Fitting a helical minibinder to a BlaI/MecI/CopY family regulator

How can a small protein cover a greasy helical surface while accommodating the charged side chains scattered across it? That is the problem at this site on a BlaI/MecI/CopY family transcriptional regulator from Planctomycetota, where leucines, valines and phenylalanines lie among arginines and glutamates. All structures and binding outcomes here are computed predictions, not measurements.

Target sequence: MAESELSKRERQIMDIVFQLGEATAADVHQRLPDPPTYTAVRTMMRLLEEKGLLQHHIVGRRYVYSPVRSPQAEGRSALRRVISVFFGGSLEDALAAHLSDPALKLDSAEMERLRSVIEQANEATSRNRSAKSKRKGQR

Starting binder: GEREIGNDLFALLKRIAGGAPKSKREVARPVDDLIAQARAAREENRRRGRPESPRVRALFAMLDWLQSLLATKTLSEIIQYVANALADVLS

A model of the two together, with the target as the first chain:
């Protein structure tokens, strides 16, 4: 989610909220470098909510913000979890199970892509979560 | 069992990504069926005194995502989101 359309301050706020999972304006203000006023932080967080990047719930009298995840990122994360827990973290096992299901057929192009991604995903899984890239699928 | 539910979920995702459903109802109905199966598996685990199964939790996360798409997106958008999720994992 490294979009160039966020200002530097907006990105800093989003990074802090992602790090904490959920955060009040006070939590964010406390952690910002060279922080603006508390009121300015509250205003920026409300503006991020209006942009659809944060959502809130109320605890007592306070707004507690959390990130609004994109539908695509949510789907990717949920799918990777299913593959991990059903197939022991091996995409080769997911492919084998997928192919043994007679209700499901993949064309040769899809099969080739699955094989390639399994090799790359096994390496990426062992390397950790720091690298992100997006690609558009035509399908 | 839980493994069969997982296999059926992957079959559904492939059908959606391939454009097989002709209406949102054709997506919603199997999603509801899988939710019912996953709930039954969760209740069986509770009855046996077992902790929440990681497989059942993962199934609900995926099924909840599909439900949210059904509530907010058109069929064409749902097909694209599912296809993109598969492509992202496969790339």
């Amino acid at each position: 989610m490294a979009e160039s359309e966020l200002s530097k301050r907006e990105r800093q706020i989003m990074d802090i909220v992602f790090q904490l999972g959920e955060a009040t304006a006070a939590d964010v203000h406390q952690r910002l470098p060279d922080p603006p006023t508390y009121t300015a932080v509250r205003t920026m967080m409300r503006l991020l909510e209006e942009k659809g990047l944060l959502q809130h719930h109320i605890v007592g009298r306070r707004y507690v913000y959390s990130p609004v995840r994109s539908p695509q990122a949510e789907g990717r994360s949920a799918l990777r979890r299913v593959i991990s827990v059903f197939f022991g973290g091996s995409l080769e096992d997911a492919l084998a199970a997928h192919l043994s299901d007679p209700a499901l057929k993949l064309d040769s192009a899809e099969m080739e892509r699955l094989r390639s991604v399994i090799e790359q995903a096994n390496e990426a899984t062992s390397r950790n979560r720091s690298a992100k890239s997006k690609r558009k699928g035509q399908r | 069992g839980e493994r069969e539910i997982g296999n059926d979920l992957f079959a559904l995702l492939k059908r959606i990504a391939g454009g097989a459903p002709k209406s949102k109802r054709e997506v919603a109905r199997p999603v509801d069926d899988l939710i019912a199966q996953a709930r039954a598996a969760r209740e069986e685990n509770r009855r046996r005194g077992r902790p929440e199964s990681p497989r059942v939790r993962a199934l609900f996360a995926m099924l909840d995502w599909l439900q949210s798409l059904l509530a907010t997106k058109t069929l064409s958008e749902i097909i694209q989101y599912v296809a993109n999720a598969l492509a992202d994992v496969l790339s």

Every replacement is in the binder, and each trial modifies the running best, initially the starting design.

Trial 1. What does Phe10Leu + Asp88Gly do?

Result: Predicted binding is about the same, so the start stays. In a shifted pose, helix 1's Leu10 keeps target Phe87 but trades Val82 and Ile83 for Ala94 and His98. Helix 4's Gly88 loses a salt bridge to target Arg76, while its backbone hydrogen-bonds to Arg80. Gains may offset losses.

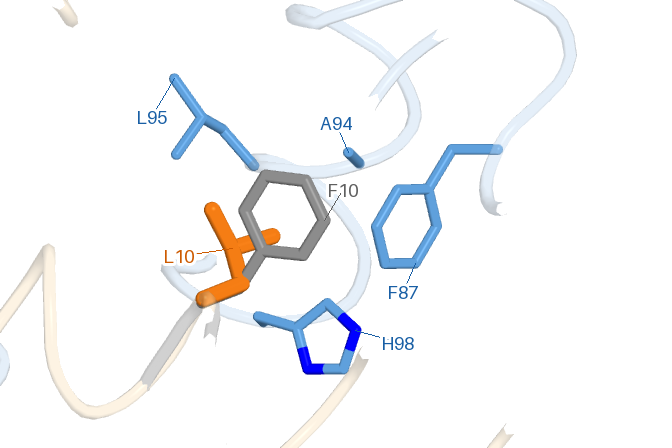
Phe10Leu, old side chain gray and new orange, with target Phe87, Ala94 and His98 in blue. Each close-up shows one of several predicted models, with close polar atoms joined by dashes; only those that persist from model to model count as bonds in the text.

Trial 2. How does Arg3Gln + Leu90Ala fare?

Result: This is a better predicted binder and becomes the running best. Gln3 in helix 1 hydrogen-bonds to the backbone of target Phe86, a residue arginine only grazes. Ala90 in helix 4 gives up packing on target Val117. The binder shifts, bringing its Phe10, Lys14 and Arg15 against target Ala94, Leu95 and Glu110 respectively, so the benefit may come from reseating helix 1.

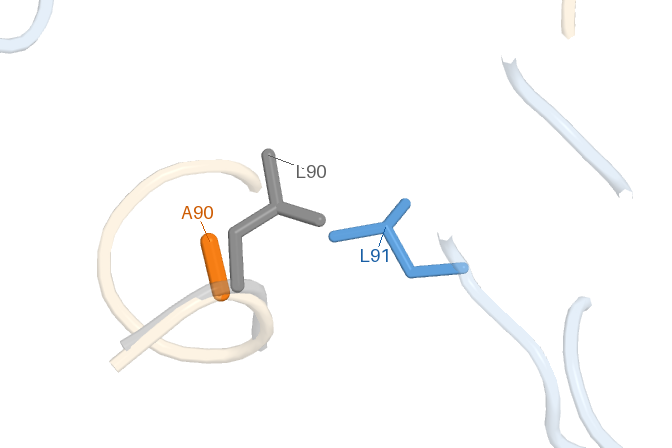
Leu90Ala beside target Leu91.

Trial 3. What follows from Ala17Asp + Leu59Phe?

Result: The predicted effect is strongly negative, with no reliable binding arrangement. Helix 1's Ala17 lies near target Leu114 and Val117, and helix 3's Leu59 rests on target Phe86. Charge near the former or extra bulk at the latter could be responsible.

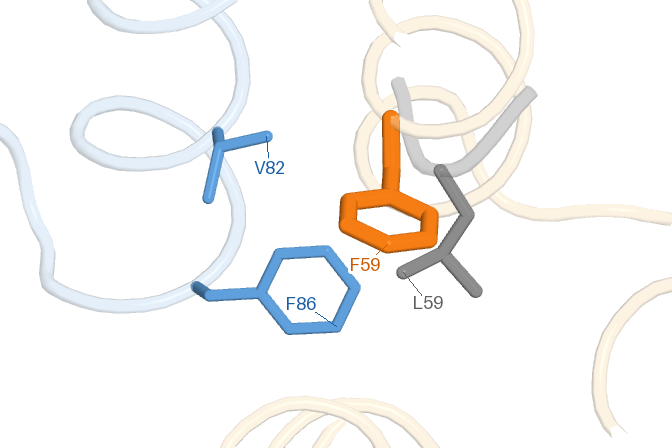
Leu59Phe overlaid on the earlier pose, with target Val82 and Phe86.

Trial 4. What about Gln3Met + Phe10Lys?

Result: The modelled interaction gets much weaker. Met3 exchanges a hydrogen bond for packing on target Phe86 and Phe87. Phe10 nestles among target Leu79, Ile83, Phe87, Leu91, Ala94 and Leu95, whereas lysine keeps only Phe87 as the pose shifts. Its charge probably suits this oily pocket poorly.

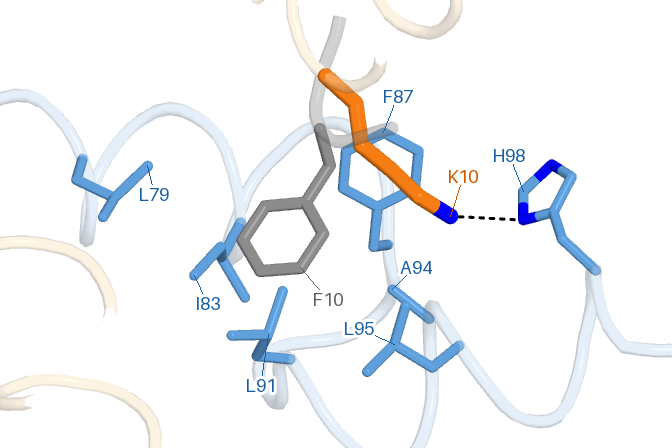
Phe10Lys among target Leu79, Ile83, Phe87 and Leu95.

Trial 5. How does Gln3Trp + Asp8Tyr compare?

Result: It is a far poorer predicted binder, and its placement is uncertain. Tryptophan removes the amide that bonds to target Phe86's backbone, while tyrosine adds bulk to helix 1 where Asp8 skims target Leu104. Either could interfere.

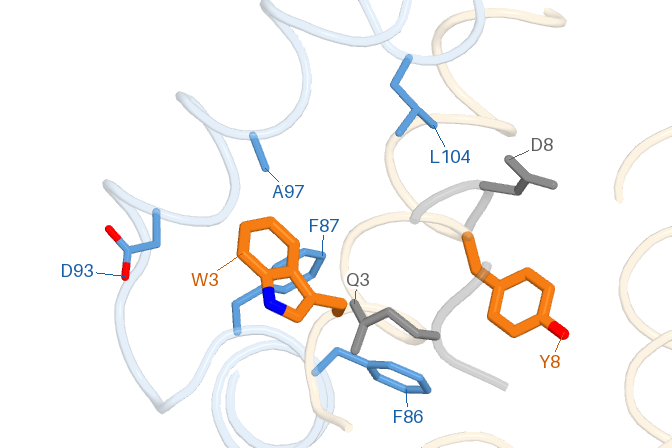
Gln3Trp + Asp8Tyr overlaid on the earlier pose, with target Phe86, Phe87 and Leu104.

Trial 6. What comes of Glu2Ser + Ala83Leu?

Result: The predicted effect is neutral, and neither is kept. Position 2 in helix 1 still brushes target Phe86, and position 83 in helix 4 still meets target Val117, so the larger leucine finds no new partner. Binder Arg15 loses its salt bridge to target Glu110.

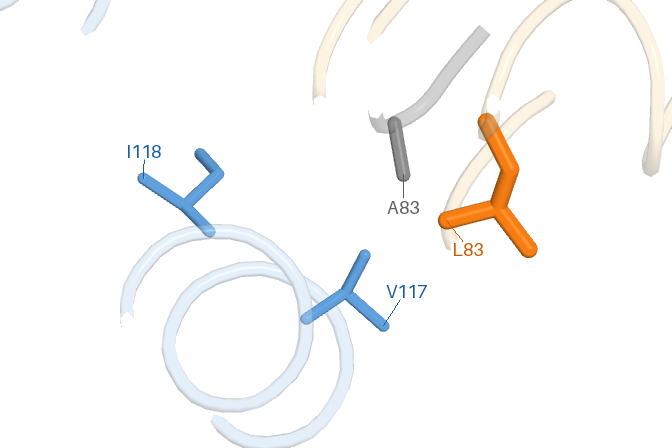
Ala83Leu with target Val117 and Ile118.

Trial 7. What happens with Arg55Leu + Ala85Gln?

Result: The pair is predicted to destabilize the complex greatly, leaving no dependable pose. Leucine cannot reproduce the hydrogen bond from helix 3's Arg55 to target Val85's backbone. Helix 4's Ala85 faces target Gln72, Gly75, Arg76 and Leu79, where glutamine may lack room.

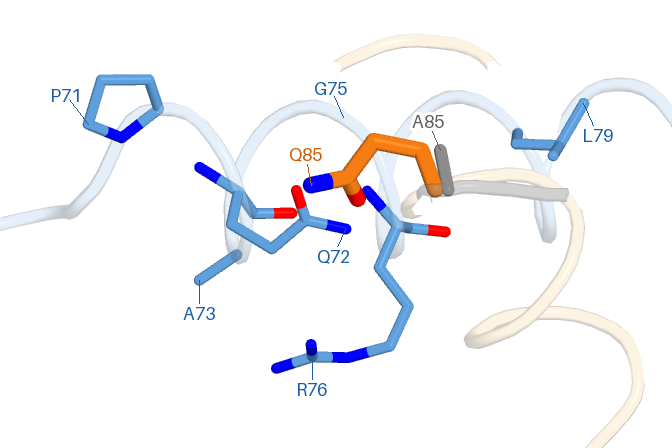
Ala85Gln overlaid on the earlier pose, with target Gln72, Gly75, Arg76 and Leu79.

Trial 8. Where does Tyr81His + Ala85Tyr lead?

Result: Predicted binding is much weaker, with no trustworthy arrangement. Histidine shrinks the helix 4 ring that covers target Pro71 and Gln72. Binder position 85 again grows opposite target Gly75, suggesting crowding, although neither trial isolates it.

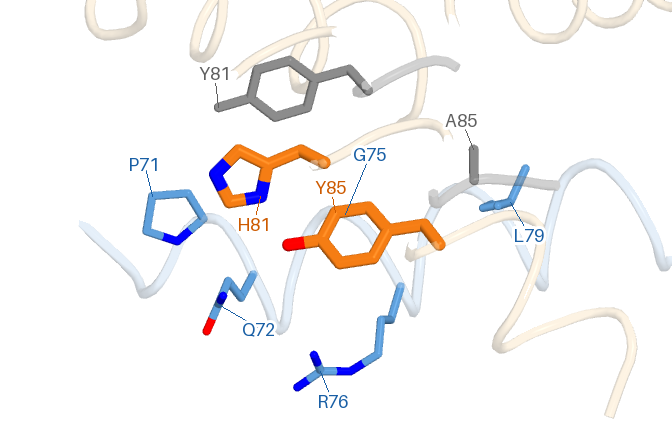
Tyr81His + Ala85Tyr with target Pro71, Gln72 and Gly75.

Trial 9. What is the effect of Gly6Phe + Asn7Tyr?

Result: The variant is a far poorer predicted binder. Both helix 1 positions gain packing, Phe6 on target Val82, Phe86 and Phe87, and Tyr7 on target Leu104. However, the binder moves, losing Gln3's hydrogen bond and Phe10's contacts with target Phe87 and Leu91. The new rings seem to displace more useful interactions.

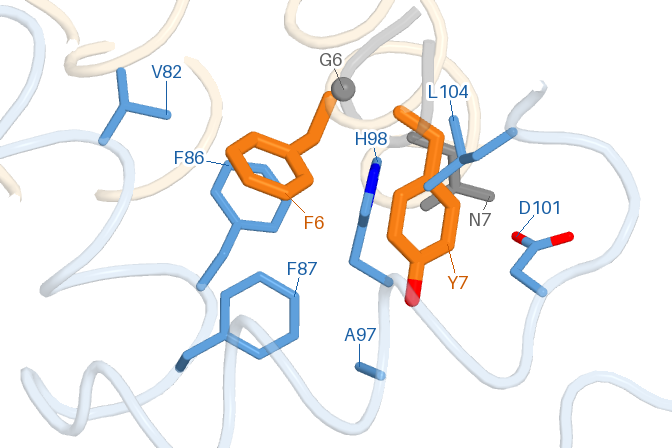
Gly6Phe + Asn7Tyr with target Val82, Phe86, Phe87 and Leu104.

Trial 10. How does Asn7Trp + Ala58Gln perform?

Result: The modelled interaction gets weaker. Trp7 reaches target Phe87, Arg115 and Ile118, and helix 3's Gln58 adds a hydrogen bond to target Arg81. These apparently fail to repay losses that include binder Gln3's hydrogen bond and Arg15's salt bridge.

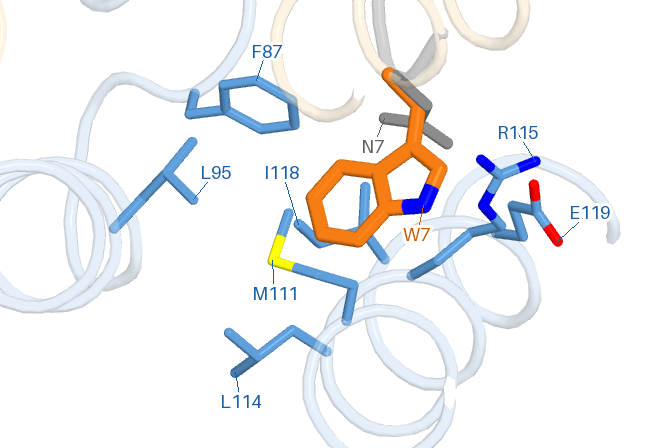
Asn7Trp with target Phe87, Arg115 and Ile118.

Trial 11. What does Leu86Val + Ala87Val bring?

Result: Predicted binding hardly changes, so the running best stands. In helix 4, position 86 trades target Leu79 for Ile118, and Val87 picks up target Val117 and Ala121, perhaps an even exchange of hydrophobic surface.

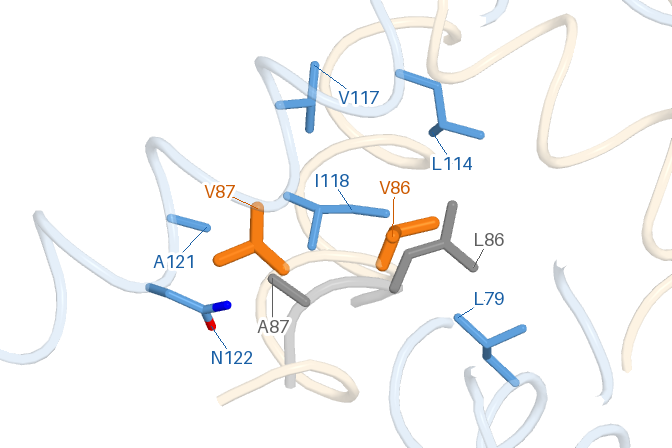
Leu86Val + Ala87Val with target Leu79, Val117, Ile118 and Ala121.

Trial 12. What about Phe10Trp + Leu13Met?

Result: The predicted effect is negative. Trp10 occupies the same pocket and hydrogen-bonds to target Ala94's backbone, but binder positions 10 and 14 both lose target Leu95, possibly to accommodate the larger ring. Met13, like leucine, scarcely reaches target Leu79.

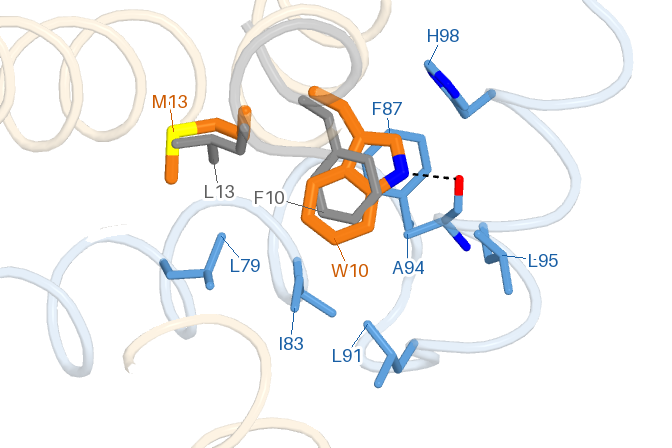
Phe10Trp + Leu13Met with target Leu79, Ala94, Leu95 and His98.

Trial 13. How does Lys14Ile + Leu86Phe fare?

Result: The modelled interaction gets stronger, and both are carried forward. Helix 1's Ile14 keeps target Leu95 and exchanges Leu106 for His98 and Leu104. The binder's new Phe86 retains target Leu79 and adds Leu91, which binder Phe10 releases. A branched hydrocarbon and a broader ring plausibly suit these largely nonpolar patches, though their contributions cannot be separated.

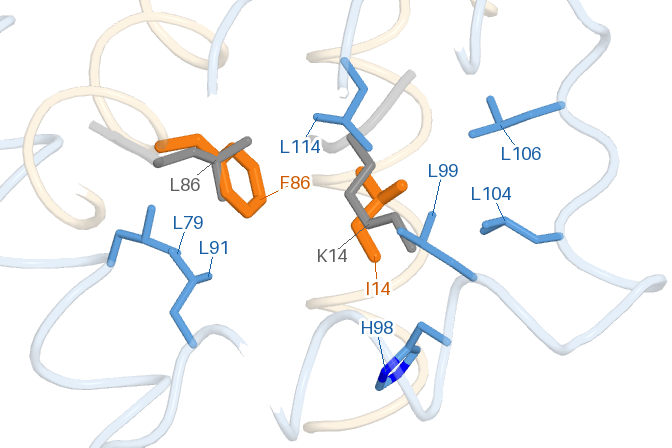
Lys14Ile + Leu86Phe with target Leu79, Leu91, His98 and Leu104.

Trial 14. What follows from Phe10Ile + Leu13Lys?

Result: This is a much poorer predicted binder. Ile10 gains target Val82 but loses Ala94 and Leu95, while Lys13 puts charge near target Leu79. Since leucine at position 10 is tolerated in trial 1, the lysine may bear part of the cost.

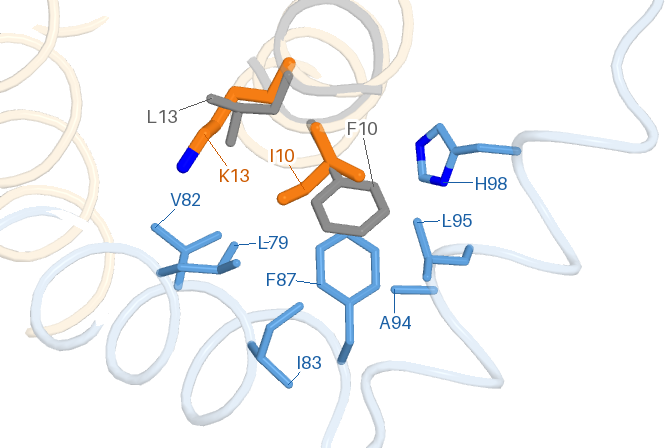
Phe10Ile + Leu13Lys with target Leu79, Val82, Ala94 and Leu95.

Trial 15. What happens with Ile14Thr + Lys22Asn?

Result: Together they are predicted to destabilize the complex. The smaller, polar Thr14 touches target Leu106 in place of Leu95, His98 and Leu104. In a binder loop, Asn22 forfeits lysine's salt bridge to target Glu110. Both losses may matter.

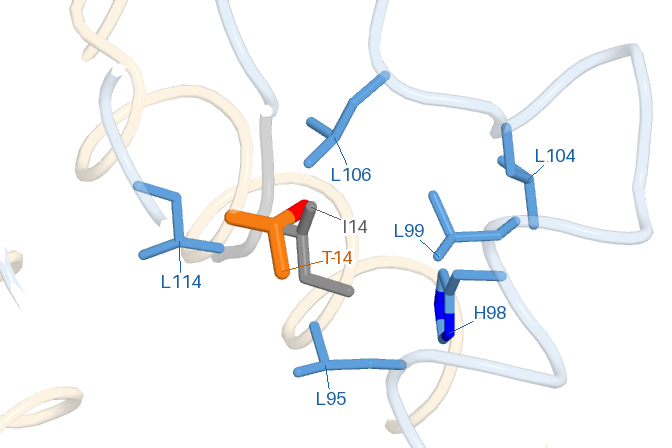
Ile14Thr with target Leu95, His98, Leu104 and Leu106.

Trial 16. How does Ala17Trp + Tyr81Phe compare?

Result: Modelled binding weakens. Trp17 spreads over target Leu95, Leu114, Val117 and Ile118, and Phe81 preserves tyrosine's packing partners. Binder Ala83 loses target Val117, but the contacts do not clearly explain the decline.

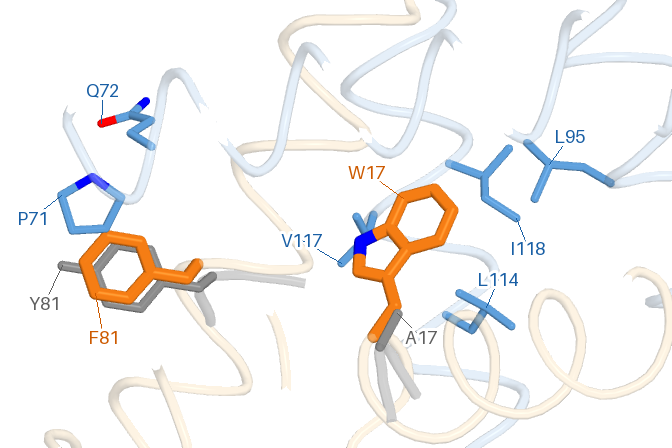
Ala17Trp + Tyr81Phe with target Pro71, Gln72, Leu114 and Val117.

Trial 17. What comes of Met62Arg + Phe86Tyr?

Result: The predicted effect is sharply negative, and no convincing pose emerges. Helix 3's Met62 lies against target Ala78, Leu79 and Val82, and binder Phe86 against target Leu79 and Leu91. Burying a charge or a hydroxyl among these hydrocarbons is probably costly.

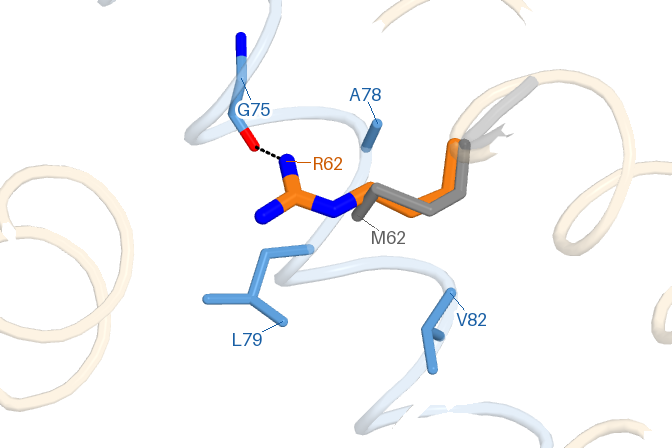
Met62Arg with target Ala78, Leu79 and Val82.

Trial 18. What does Gly18Ala + Arg55Ala do?

Result: The pair is predicted to stabilize the complex and joins the running best. Ala18 turns glancing contact into packing on target Leu106 and Glu110, and may also steady helix 1. Ala55 keeps target Phe86 but loses its hydrogen bond and packing with target Val85, which binder Ala58 now meets. Arg55 thus looks dispensable, casting more suspicion on Ala85Gln in trial 7.

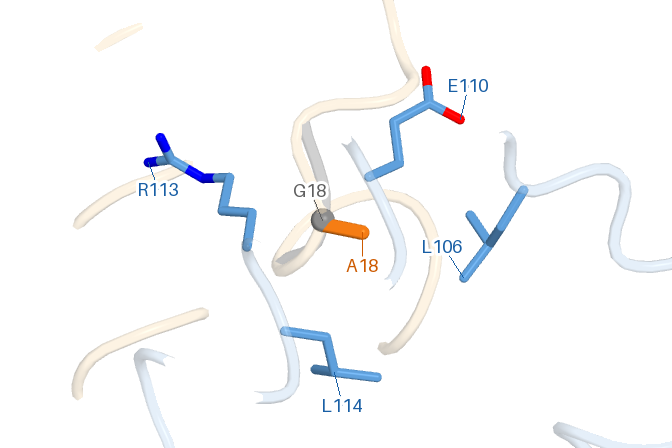
Gly18Ala with target Leu106, Glu110, Arg113 and Leu114.

Trial 19. Where does Leu9Phe + Phe10Tyr lead?

Result: The modelled interaction gets far weaker. Helix 1's Phe9 makes fuller contact with target Val82, but Tyr10 loses target Leu79 and Ile83, and binder Val89 loses target Leu91. The hydroxyl may fit the pocket poorly, or the neighboring ring may disturb it.

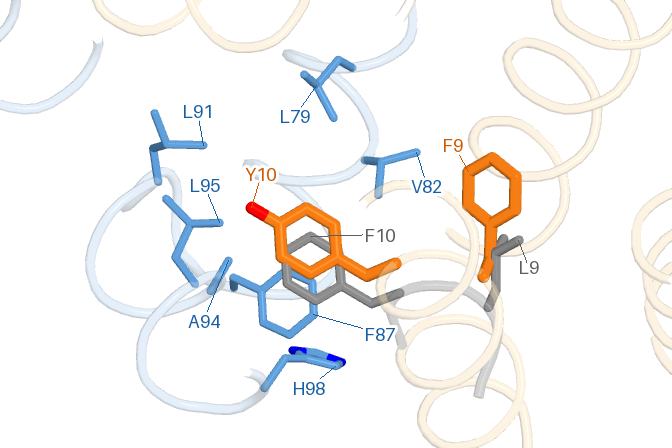
Leu9Phe + Phe10Tyr with target Leu79, Val82, Phe87 and Leu91.

The best design overall comes from trial 18. It carries Arg3Gln + Lys14Ile + Gly18Ala + Arg55Ala + Leu86Phe + Leu90Ala and is a far better predicted binder than the start.

Final binder: GEQEIGNDLFALLIRIAAGAPKSKREVARPVDDLIAQARAAREENRRRGRPESPAVRALFAMLDWLQSLLATKTLSEIIQYVANAFADVAS

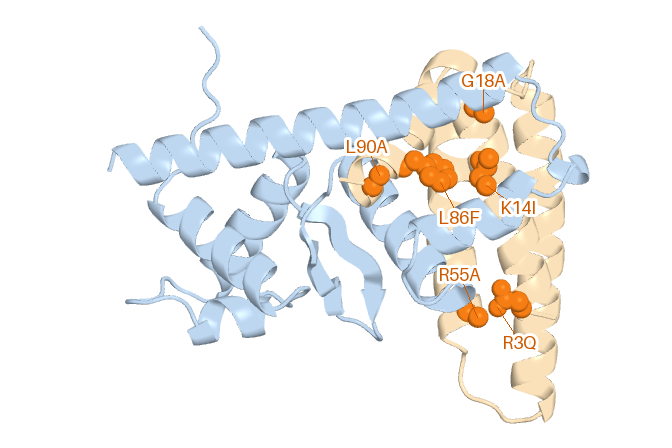
The final complex, target pale blue and binder pale orange, with side chains that differ from the start as orange spheres.

What does this target want from a binder? Because replacements come in pairs, preferences at single positions are inferences. The predictions favor a nonpolar center: binder Phe10 between target Ile83, Phe87 and Leu95, Ile14 beside target Leu95 and Leu104, and binder Met62, Phe86 and Val89 around target Leu79. At the edges, the favored design pairs binder Gln3 with target Phe86's backbone, Lys22 with target Glu110 and the apparently replaceable Asp88 with target Arg76, while its aromatic Trp65 and Tyr81 meet target Pro71.

The predictions also favor small residues, with alanine at binder positions 17, 18, 55, 85 and 90. They disfavor charge at positions 10, 13, 17 and 62, hydroxyls on the central phenylalanines, and large rings at positions 6, 7 and 17, even where those rings add contacts.